Side-chain swaps in a nanobody against a histidine kinase domain protein

The target was a signal transduction histidine kinase dimerisation/phosphoacceptor domain-containing protein from unclassified Acidobacteriota.

Target sequence: MAPEAGSRPPQAPPDLGPDLSQAFHRLNNQLGVILANAELLEARLSDDTQRARAGLVVSGALDAISAVQELRRLIVISVPPAR

Starting nanobody binder, numbered sequentially: QVQLVESGGGSVQAGGSLRLSCAASGRTSEIYMWAWFRQAPGKERENVAVILRRGGRTYYAESVKGRFTISRDNAKNTVYLQMNSLKPEDTAVYYCAAADPYSTGNTLEELIKYWGQGTQVTVSS

This is the structural model for those sequences.
Amino acid sequence: MAPEAGSRPPQAPPDLGPDLSQAFHRLNNQLGVILANAELLEARLSDDTQRARAGLVVSGALDAISAVQELRRLIVISVPPAR
Amino acid sequence: QVQLVESGGGSVQAGGSLRLSCAASGRTSEIYMWAWFRQAPGKERENVAVILRRGGRTYYAESVKGRFTISRDNAKNTVYLQMNSLKPEDTAVYYCAAADPYSTGNTLEELIKYWGQGTQVTVSS
């Protein structure tokens, strides 16, 4: 009698559902728009204090983009595989 | 008054690489944001990558992150898009784009003031 093959193929990695995927796309798009506008504003400002404030907005937007990417990763690894 | 001219498009097999170039001329000192957009047949144009003038800050669409790299050569007024590990889904017309400090908008595309003519990239299986 031949040995049985494994009972099932490897399961695909889990994926975000369409609602979560859309929410991340919207969030990333808005952070990108915030970043771009803040960078363009920083380029226009001549006052040192106002330029520094715009620079902090740029840095905050970059950090938020990184945090969103980490949140996406954490949600993906926390969701049980779909059947 | 800025003109953008793309080059480097072509055909490549899946898994291959291409490097796109975008040469800028005219009043290039006013460019503060460079971007690459792409449009596949029957789809809306989408942002692929952005590079900002100060600090060389970059960001990428999720679908290309880790595979594509945007960079800039200030001496040549040229922006590049290095595309590695290409997939058939990357097939599109690629556009170079630029914004100046007066640009405002609610989307990355709305910020763009200057567009190139586009260069075709075709990735075959």

All structures and effects described here came from a prediction model and may not reflect real binding.

The first swap, p.Leu108Glu in the binder's CDR3, likely disfavored complex formation. Leu108 had brushed target Gly32, Val33 and Ala36, and with glutamate the model found no reliable pose. That small nonpolar patch presumably offered a carboxylate nothing in return for shedding its water. The starting design stayed.

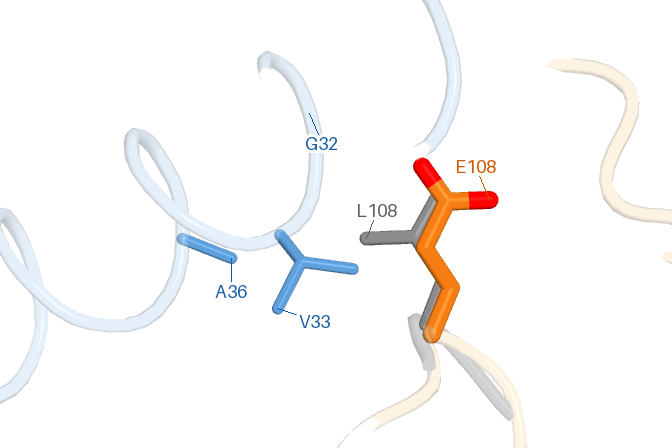
p.Leu108Glu laid onto the earlier pose by target Gly32, Val33 and Ala36, with the old side chain gray, the new one orange and target residues blue. Only one of the repeated predictions is pictured each time, with dashes for its possible hydrogen bonds; the text counts only contacts that most of the models share.

The variant combining p.Leu108Ile and p.Leu111Phe was predicted to bind less strongly than the starting design. Binder Leu111, also in CDR3, had grazed target Ala36, Asn37 and Leu40. Both swaps kept nonpolar character but changed shape, and the pose became uncertain. Neither could be blamed individually, and both were dropped.

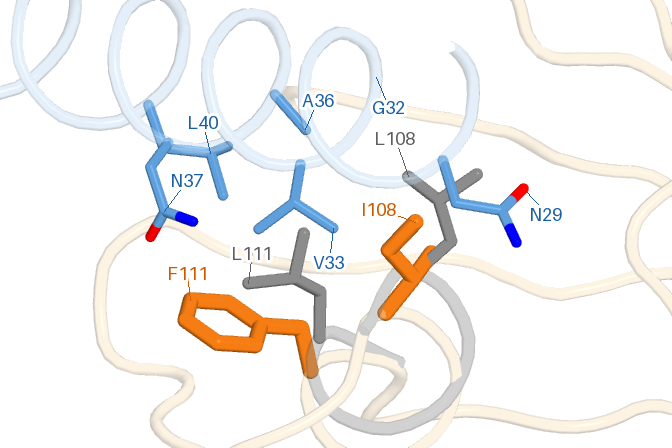
p.Leu108Ile and p.Leu111Phe laid onto the earlier pose near target Gly32, Val33, Ala36 and Leu40.

On its own, p.Leu108Trp produced tighter predicted binding. Where leucine had made only glancing contact, the indole lay against target Asn29, Gly32 and Val33 and hydrogen-bonded to Asn29. Glycine leaves a helix surface open, so a broad, flat ring probably covered this spot better. Elsewhere, binder Tyr32 gained contact with target Leu40, while binder Leu52 lost contact with target Glu39. This became the best design so far.

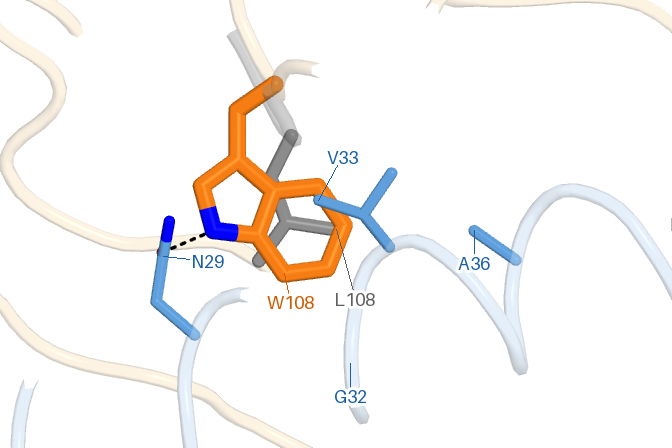
p.Leu108Trp with target Asn29, Gly32, Val33 and Ala36.

With p.Thr104Asn in CDR3, computed affinity fell sharply. Binder Thr104 had only skimmed target Asn37, and the variant could not be placed with confidence. So faint a contact did not explain so large a loss. Threonine stayed.

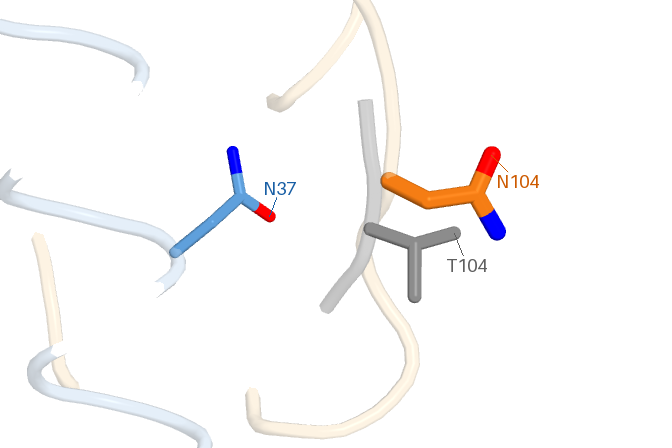
p.Thr104Asn beside target Asn37.

The CDR3 swap p.Pro101Phe likely disfavored complex formation by a wide margin and was discarded. Binder Pro101 had rested against target Ala43 and Arg44, whereas phenylalanine gave no dependable pose. Proline is compact and restrains the backbone, so the larger ring may have crowded the site, loosened the loop, or both.

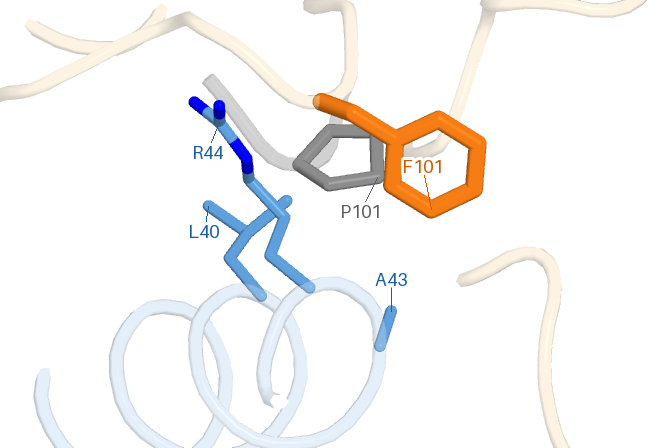
p.Pro101Phe near target Leu40, Ala43 and Arg44.

At the same position, p.Pro101Ile was predicted to bind less strongly than the best design so far. Isoleucine kept the contact with target Arg44 but traded Ala43 for Leu40, and binder Leu52 came away from target Leu35. Two nonpolar replacements had now fallen short, suggesting that proline's particular shape mattered. It was retained.

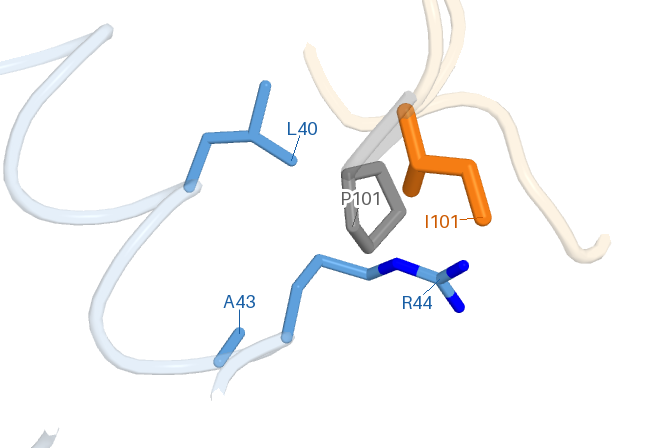
p.Pro101Ile with target Leu40, Ala43 and Arg44.

Next door, p.Tyr102Pro produced much looser predicted binding and was rejected. Binder Tyr102 had both leaned on target Arg44 and hydrogen-bonded to it, and the variant had no trustworthy pose. Proline removed the aromatic ring and hydroxyl that suit an arginine partner, and a second consecutive proline may also have distorted CDR3.

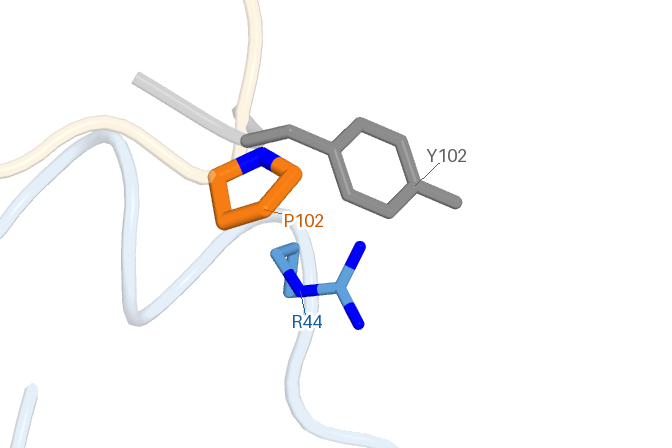
p.Tyr102Pro laid onto the earlier pose beside target Arg44.

For p.Thr104Asp, computed affinity rose. Binder Asp104 only skimmed target Asn37, just as threonine had, so the contacts gave no explanation. Since the similarly shaped asparagine had fared badly, the negative charge may have been what helped. Asp104 was carried forward.

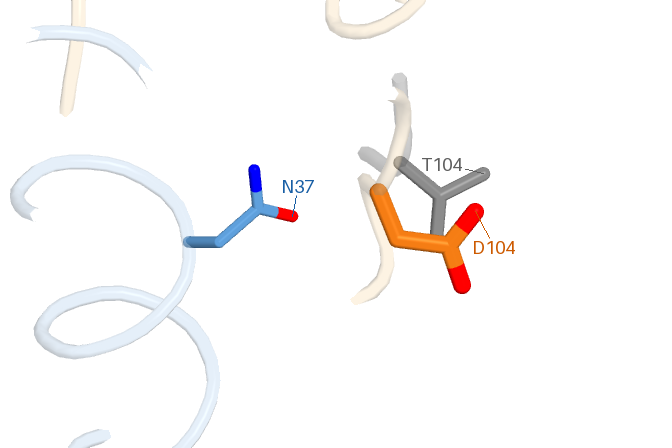
p.Thr104Asp beside target Asn37.

In CDR2, p.Leu52Lys likely disfavored complex formation strongly. Binder Leu52 had sat against target Leu35 and Ala36, and with lysine no convincing pose emerged. Although target Glu39 was nearby, putting a charge on this nonpolar patch probably cost more than any attraction could repay. Leucine stayed.

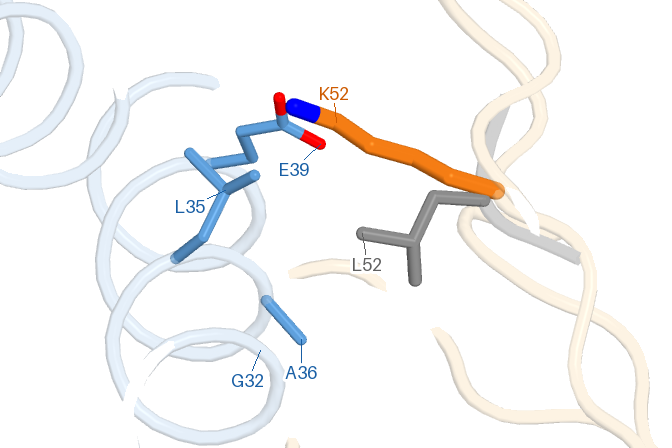
p.Leu52Lys laid onto the earlier pose near target Leu35, Ala36 and Glu39.

The CDR2 variant p.Arg57Trp was predicted to bind about as strongly as the best design so far. Binder Arg57, salt-bridged to target Glu39 at the start, by now only grazed target Leu35, Leu62 and Ile65. Tryptophan settled against target Gly32, Leu35 and Ile65. Binder Tyr59 shifted from target Gly32 to a hydrogen bond with Asn29, and binder Leu52 regained target Glu39. The rearrangement brought no net benefit and was not kept.

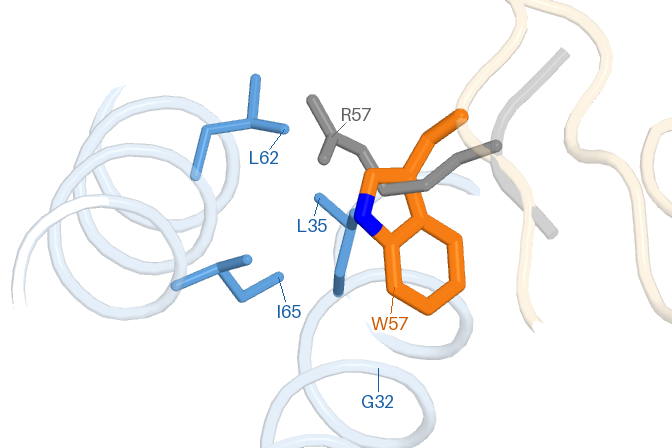
p.Arg57Trp with target Gly32, Leu35, Leu62 and Ile65.

Together, p.Leu52Phe and p.Gly55Arg in CDR2 produced tighter predicted binding. Phenylalanine kept leucine's contacts with target Leu35 and Ala36 and extended to Glu39. Binder Gly55 had made no consistent contact, whereas arginine formed a salt bridge with target Glu42. Binder Arg57 also recovered its salt bridge to Glu39, binder Arg54 moved from Glu39 to Ala43, and binder Tyr59 hydrogen-bonded to the backbone of target Asn28, though binder Tyr32 lost target Leu40. Broader nonpolar coverage and charge pairing were both plausible causes, but this variant could not separate them. Both swaps were carried forward.

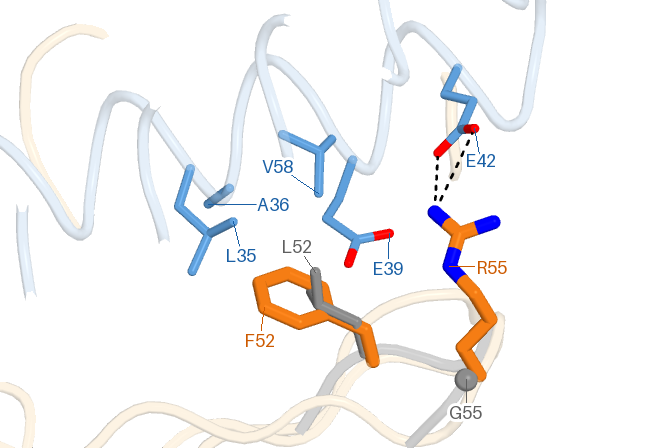
p.Leu52Phe and p.Gly55Arg, with the old binder laid onto the new pose, near target Leu35, Ala36, Glu39, Glu42 and Val58.

With p.Arg54Gln in CDR2, computed affinity roughly matched the best design so far. Glutamine preserved the binder's contact with target Ala43 and added a hydrogen bond to that residue's backbone. A positive charge apparently was not essential here, but with no gain, arginine stayed.

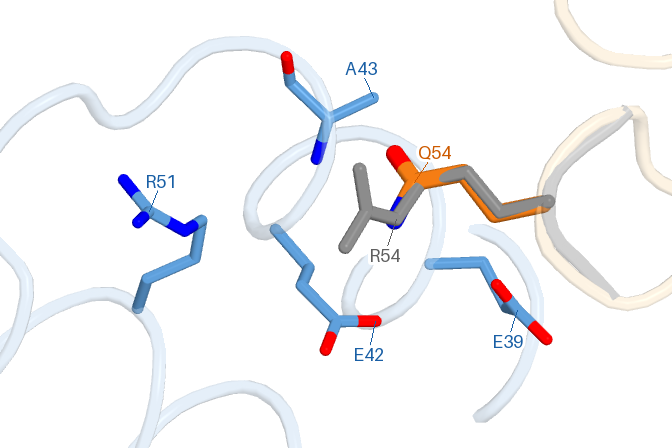
p.Arg54Gln near target Glu39, Glu42, Ala43 and Arg51.

The swap p.Trp108Phe likely left complex formation about unchanged. Binder Trp108 had been covering target Gly32, Val33 and Ala36 and hydrogen-bonding to Asn29. Phenylalanine lay against Asn29, Gly32 and Val33 without that bond, suggesting that the aromatic face mattered more than the indole NH. Tryptophan was kept.

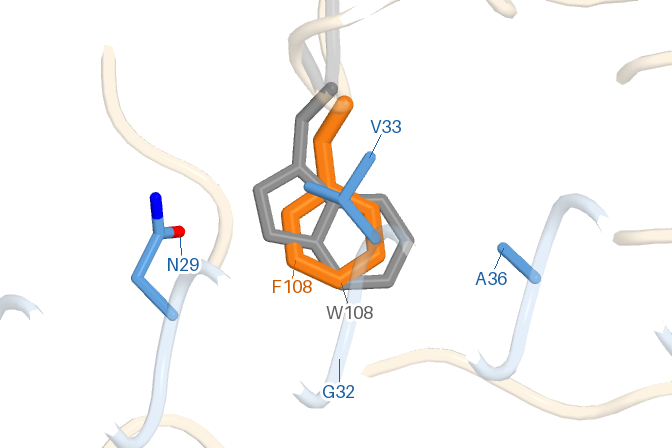
p.Trp108Phe with target Asn29, Gly32, Val33 and Ala36.

The variant pairing p.Arg54Trp with p.Asn106Asp was predicted to bind far less strongly. Binder Arg54 had contacted target Ala43, and Asn106 in CDR3 had lightly touched target Gln30 and Val33. The pair left the pose unresolved. Either a bulky ring at 54 or a new charge near Val33 could have been responsible, and neither was kept.

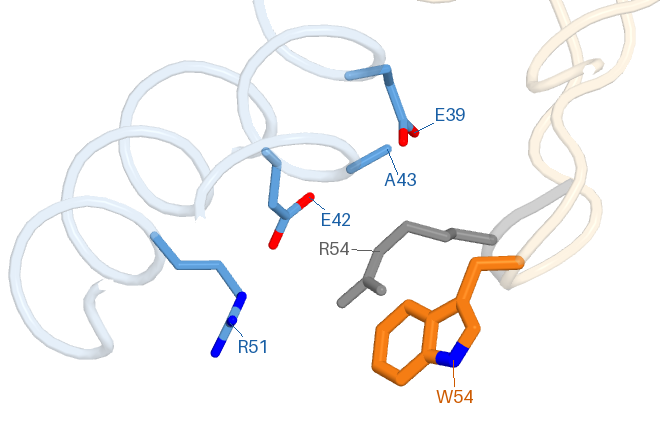
p.Arg54Trp laid onto the earlier pose near target Glu39, Glu42, Ala43 and Arg51.

Combining p.Asp104Asn and p.Trp108Ala produced looser predicted binding. Binder Asp104 had been brushing target Asn37 and Arg44, while asparagine reached only Asn37. Alanine gave up the ring's coverage and its hydrogen bond to target Asn29, leaving a faint touch on Val33, although binder Tyr59 picked up a bond to Asn29. The loss fitted earlier results at both positions and could not be assigned to either. Both swaps were dropped.

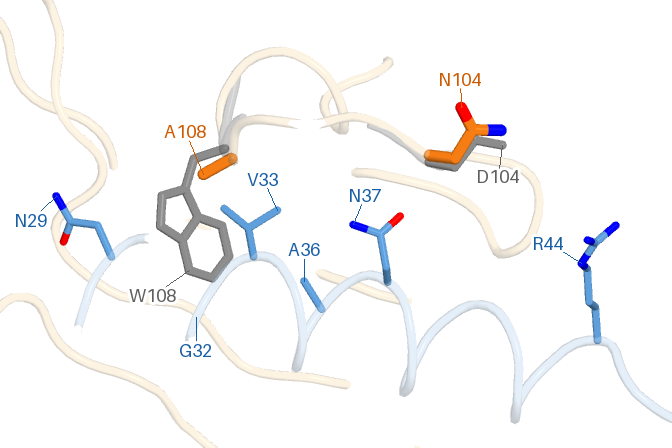
p.Trp108Ala and p.Asp104Asn near target Asn29, Gly32, Val33, Ala36, Asn37 and Arg44.

For p.Arg57Asn, computed affinity increased. Asparagine replaced the binder's salt bridge to target Glu39 with a hydrogen bond and kept the contact with Leu62. Binder Arg55 gained contact with target Val58, and framework Lys65 hydrogen-bonded to target Asn28, though binder Arg54 came close to the like-charged target Arg51. The shorter side chain may have let CDR2 seat better, but since tryptophan had matched arginine, size alone was not the explanation. This became the best design so far.

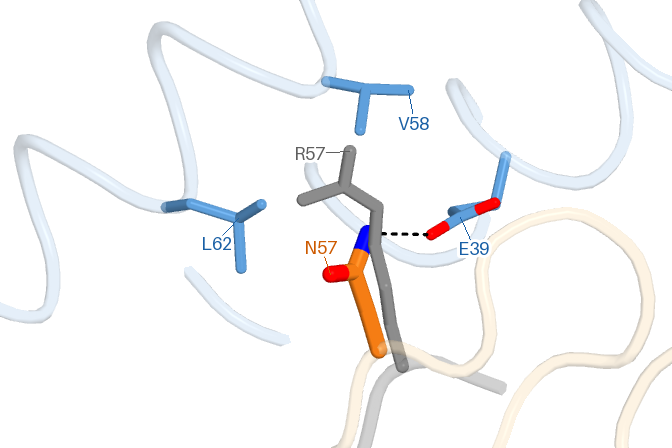
p.Arg57Asn with target Glu39, Val58 and Leu62.

The swap p.Phe52Met likely disfavored complex formation. Methionine kept target Ala36 and Glu39 but exchanged Leu35 for Leu40. Binder Met33 lost target Leu40 and binder Arg54 lost target Ala43. New contacts, including a salt bridge from binder Arg55 to target Glu39, did not compensate. A rigid ring probably filled this site better than a flexible chain, and phenylalanine stayed.

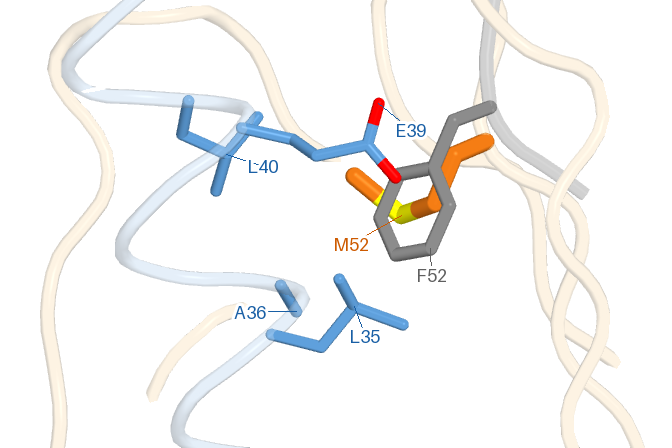
p.Phe52Met with target Leu35, Ala36, Glu39 and Leu40.

The CDR1 variant p.Met33Ile was predicted to bind much less strongly than the best design so far. Isoleucine kept methionine's contact with target Leu40 and added Ala36, while binder Tyr32 reached Leu40 and binder Arg55 paired with target Glu39. However, binder Asn57 lost both its hydrogen bond to Glu39 and its contact with target Leu62. Branching close to the backbone may have disturbed the neighboring CDR2. Methionine was retained.

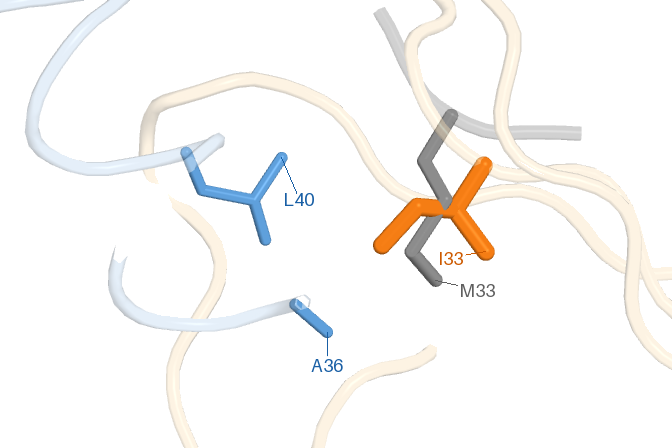
p.Met33Ile with target Ala36 and Leu40.

In CDR3, p.Gly105Arg produced about equivalent predicted binding. Both residues hydrogen-bonded to target Asn37 through the binder's backbone, and the long side chain added no contact, which probably explained the indifference. Glycine stayed.

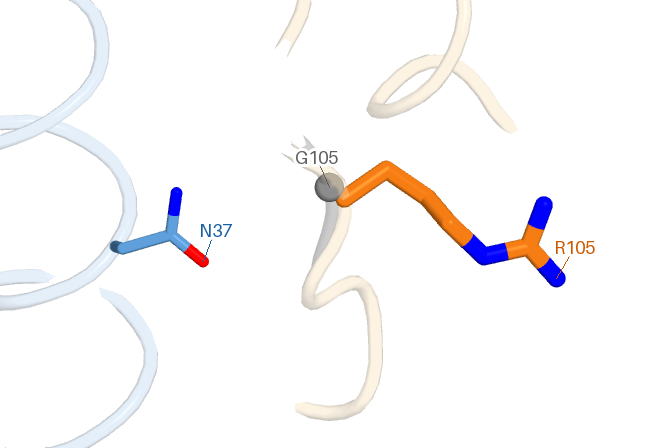
p.Gly105Arg beside target Asn37.

The best design overall carried p.Leu52Phe, p.Gly55Arg, p.Arg57Asn, p.Thr104Asp and p.Leu108Trp. It was predicted to bind far better than the starting nanobody, with a confidently modelled interface.

Final sequence: QVQLVESGGGSVQAGGSLRLSCAASGRTSEIYMWAWFRQAPGKERENVAVIFRRRGNTYYAESVKGRFTISRDNAKNTVYLQMNSLKPEDTAVYYCAAADPYSDGNTWEELIKYWGQGTQVTVSS

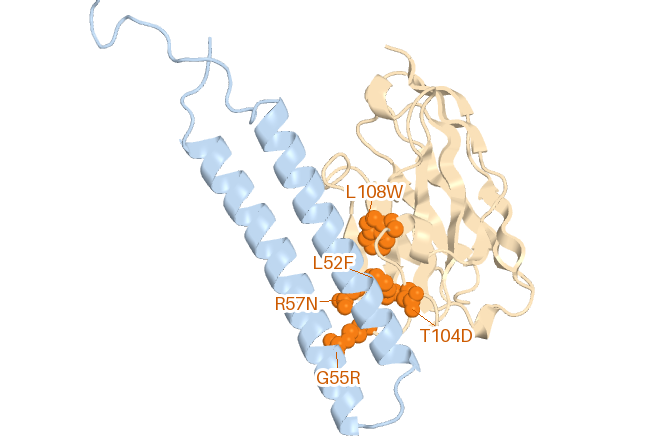
The whole final complex, with the target pale blue, the binder pale orange and the side chains that differ from the start as orange spheres.

Overall, the predictions favored covering the target's helical face from Gly32 to Leu40 with well-fitted nonpolar side chains: tryptophan or phenylalanine at binder 108 over Gly32, Val33 and Ala36, phenylalanine at 52 over Leu35 and Ala36, and methionine at 33 against Leu40. They also favored keeping binder Pro101 and Tyr102 at the Ala43 and Arg44 end of that face.

Around this core, the favored design used polar partners: binder Asn57 for target Glu39, Asp104 near target Asn37 and Arg44, and Arg55 for target Glu42, though Arg55 was never tested alone. Binder Tyr59, Tyr60 and Lys65 bonded to target Asn28, and binder Glu62 to target Gln69 and Arg72, but none of these was varied. Binder position 54 tolerated glutamine, and 105 tolerated arginine. The predictions argued against glutamate at 108 or lysine at 52, where charge met a nonpolar surface, and against asparagine at 104, isoleucine at 33, and replacing Pro101 or Tyr102.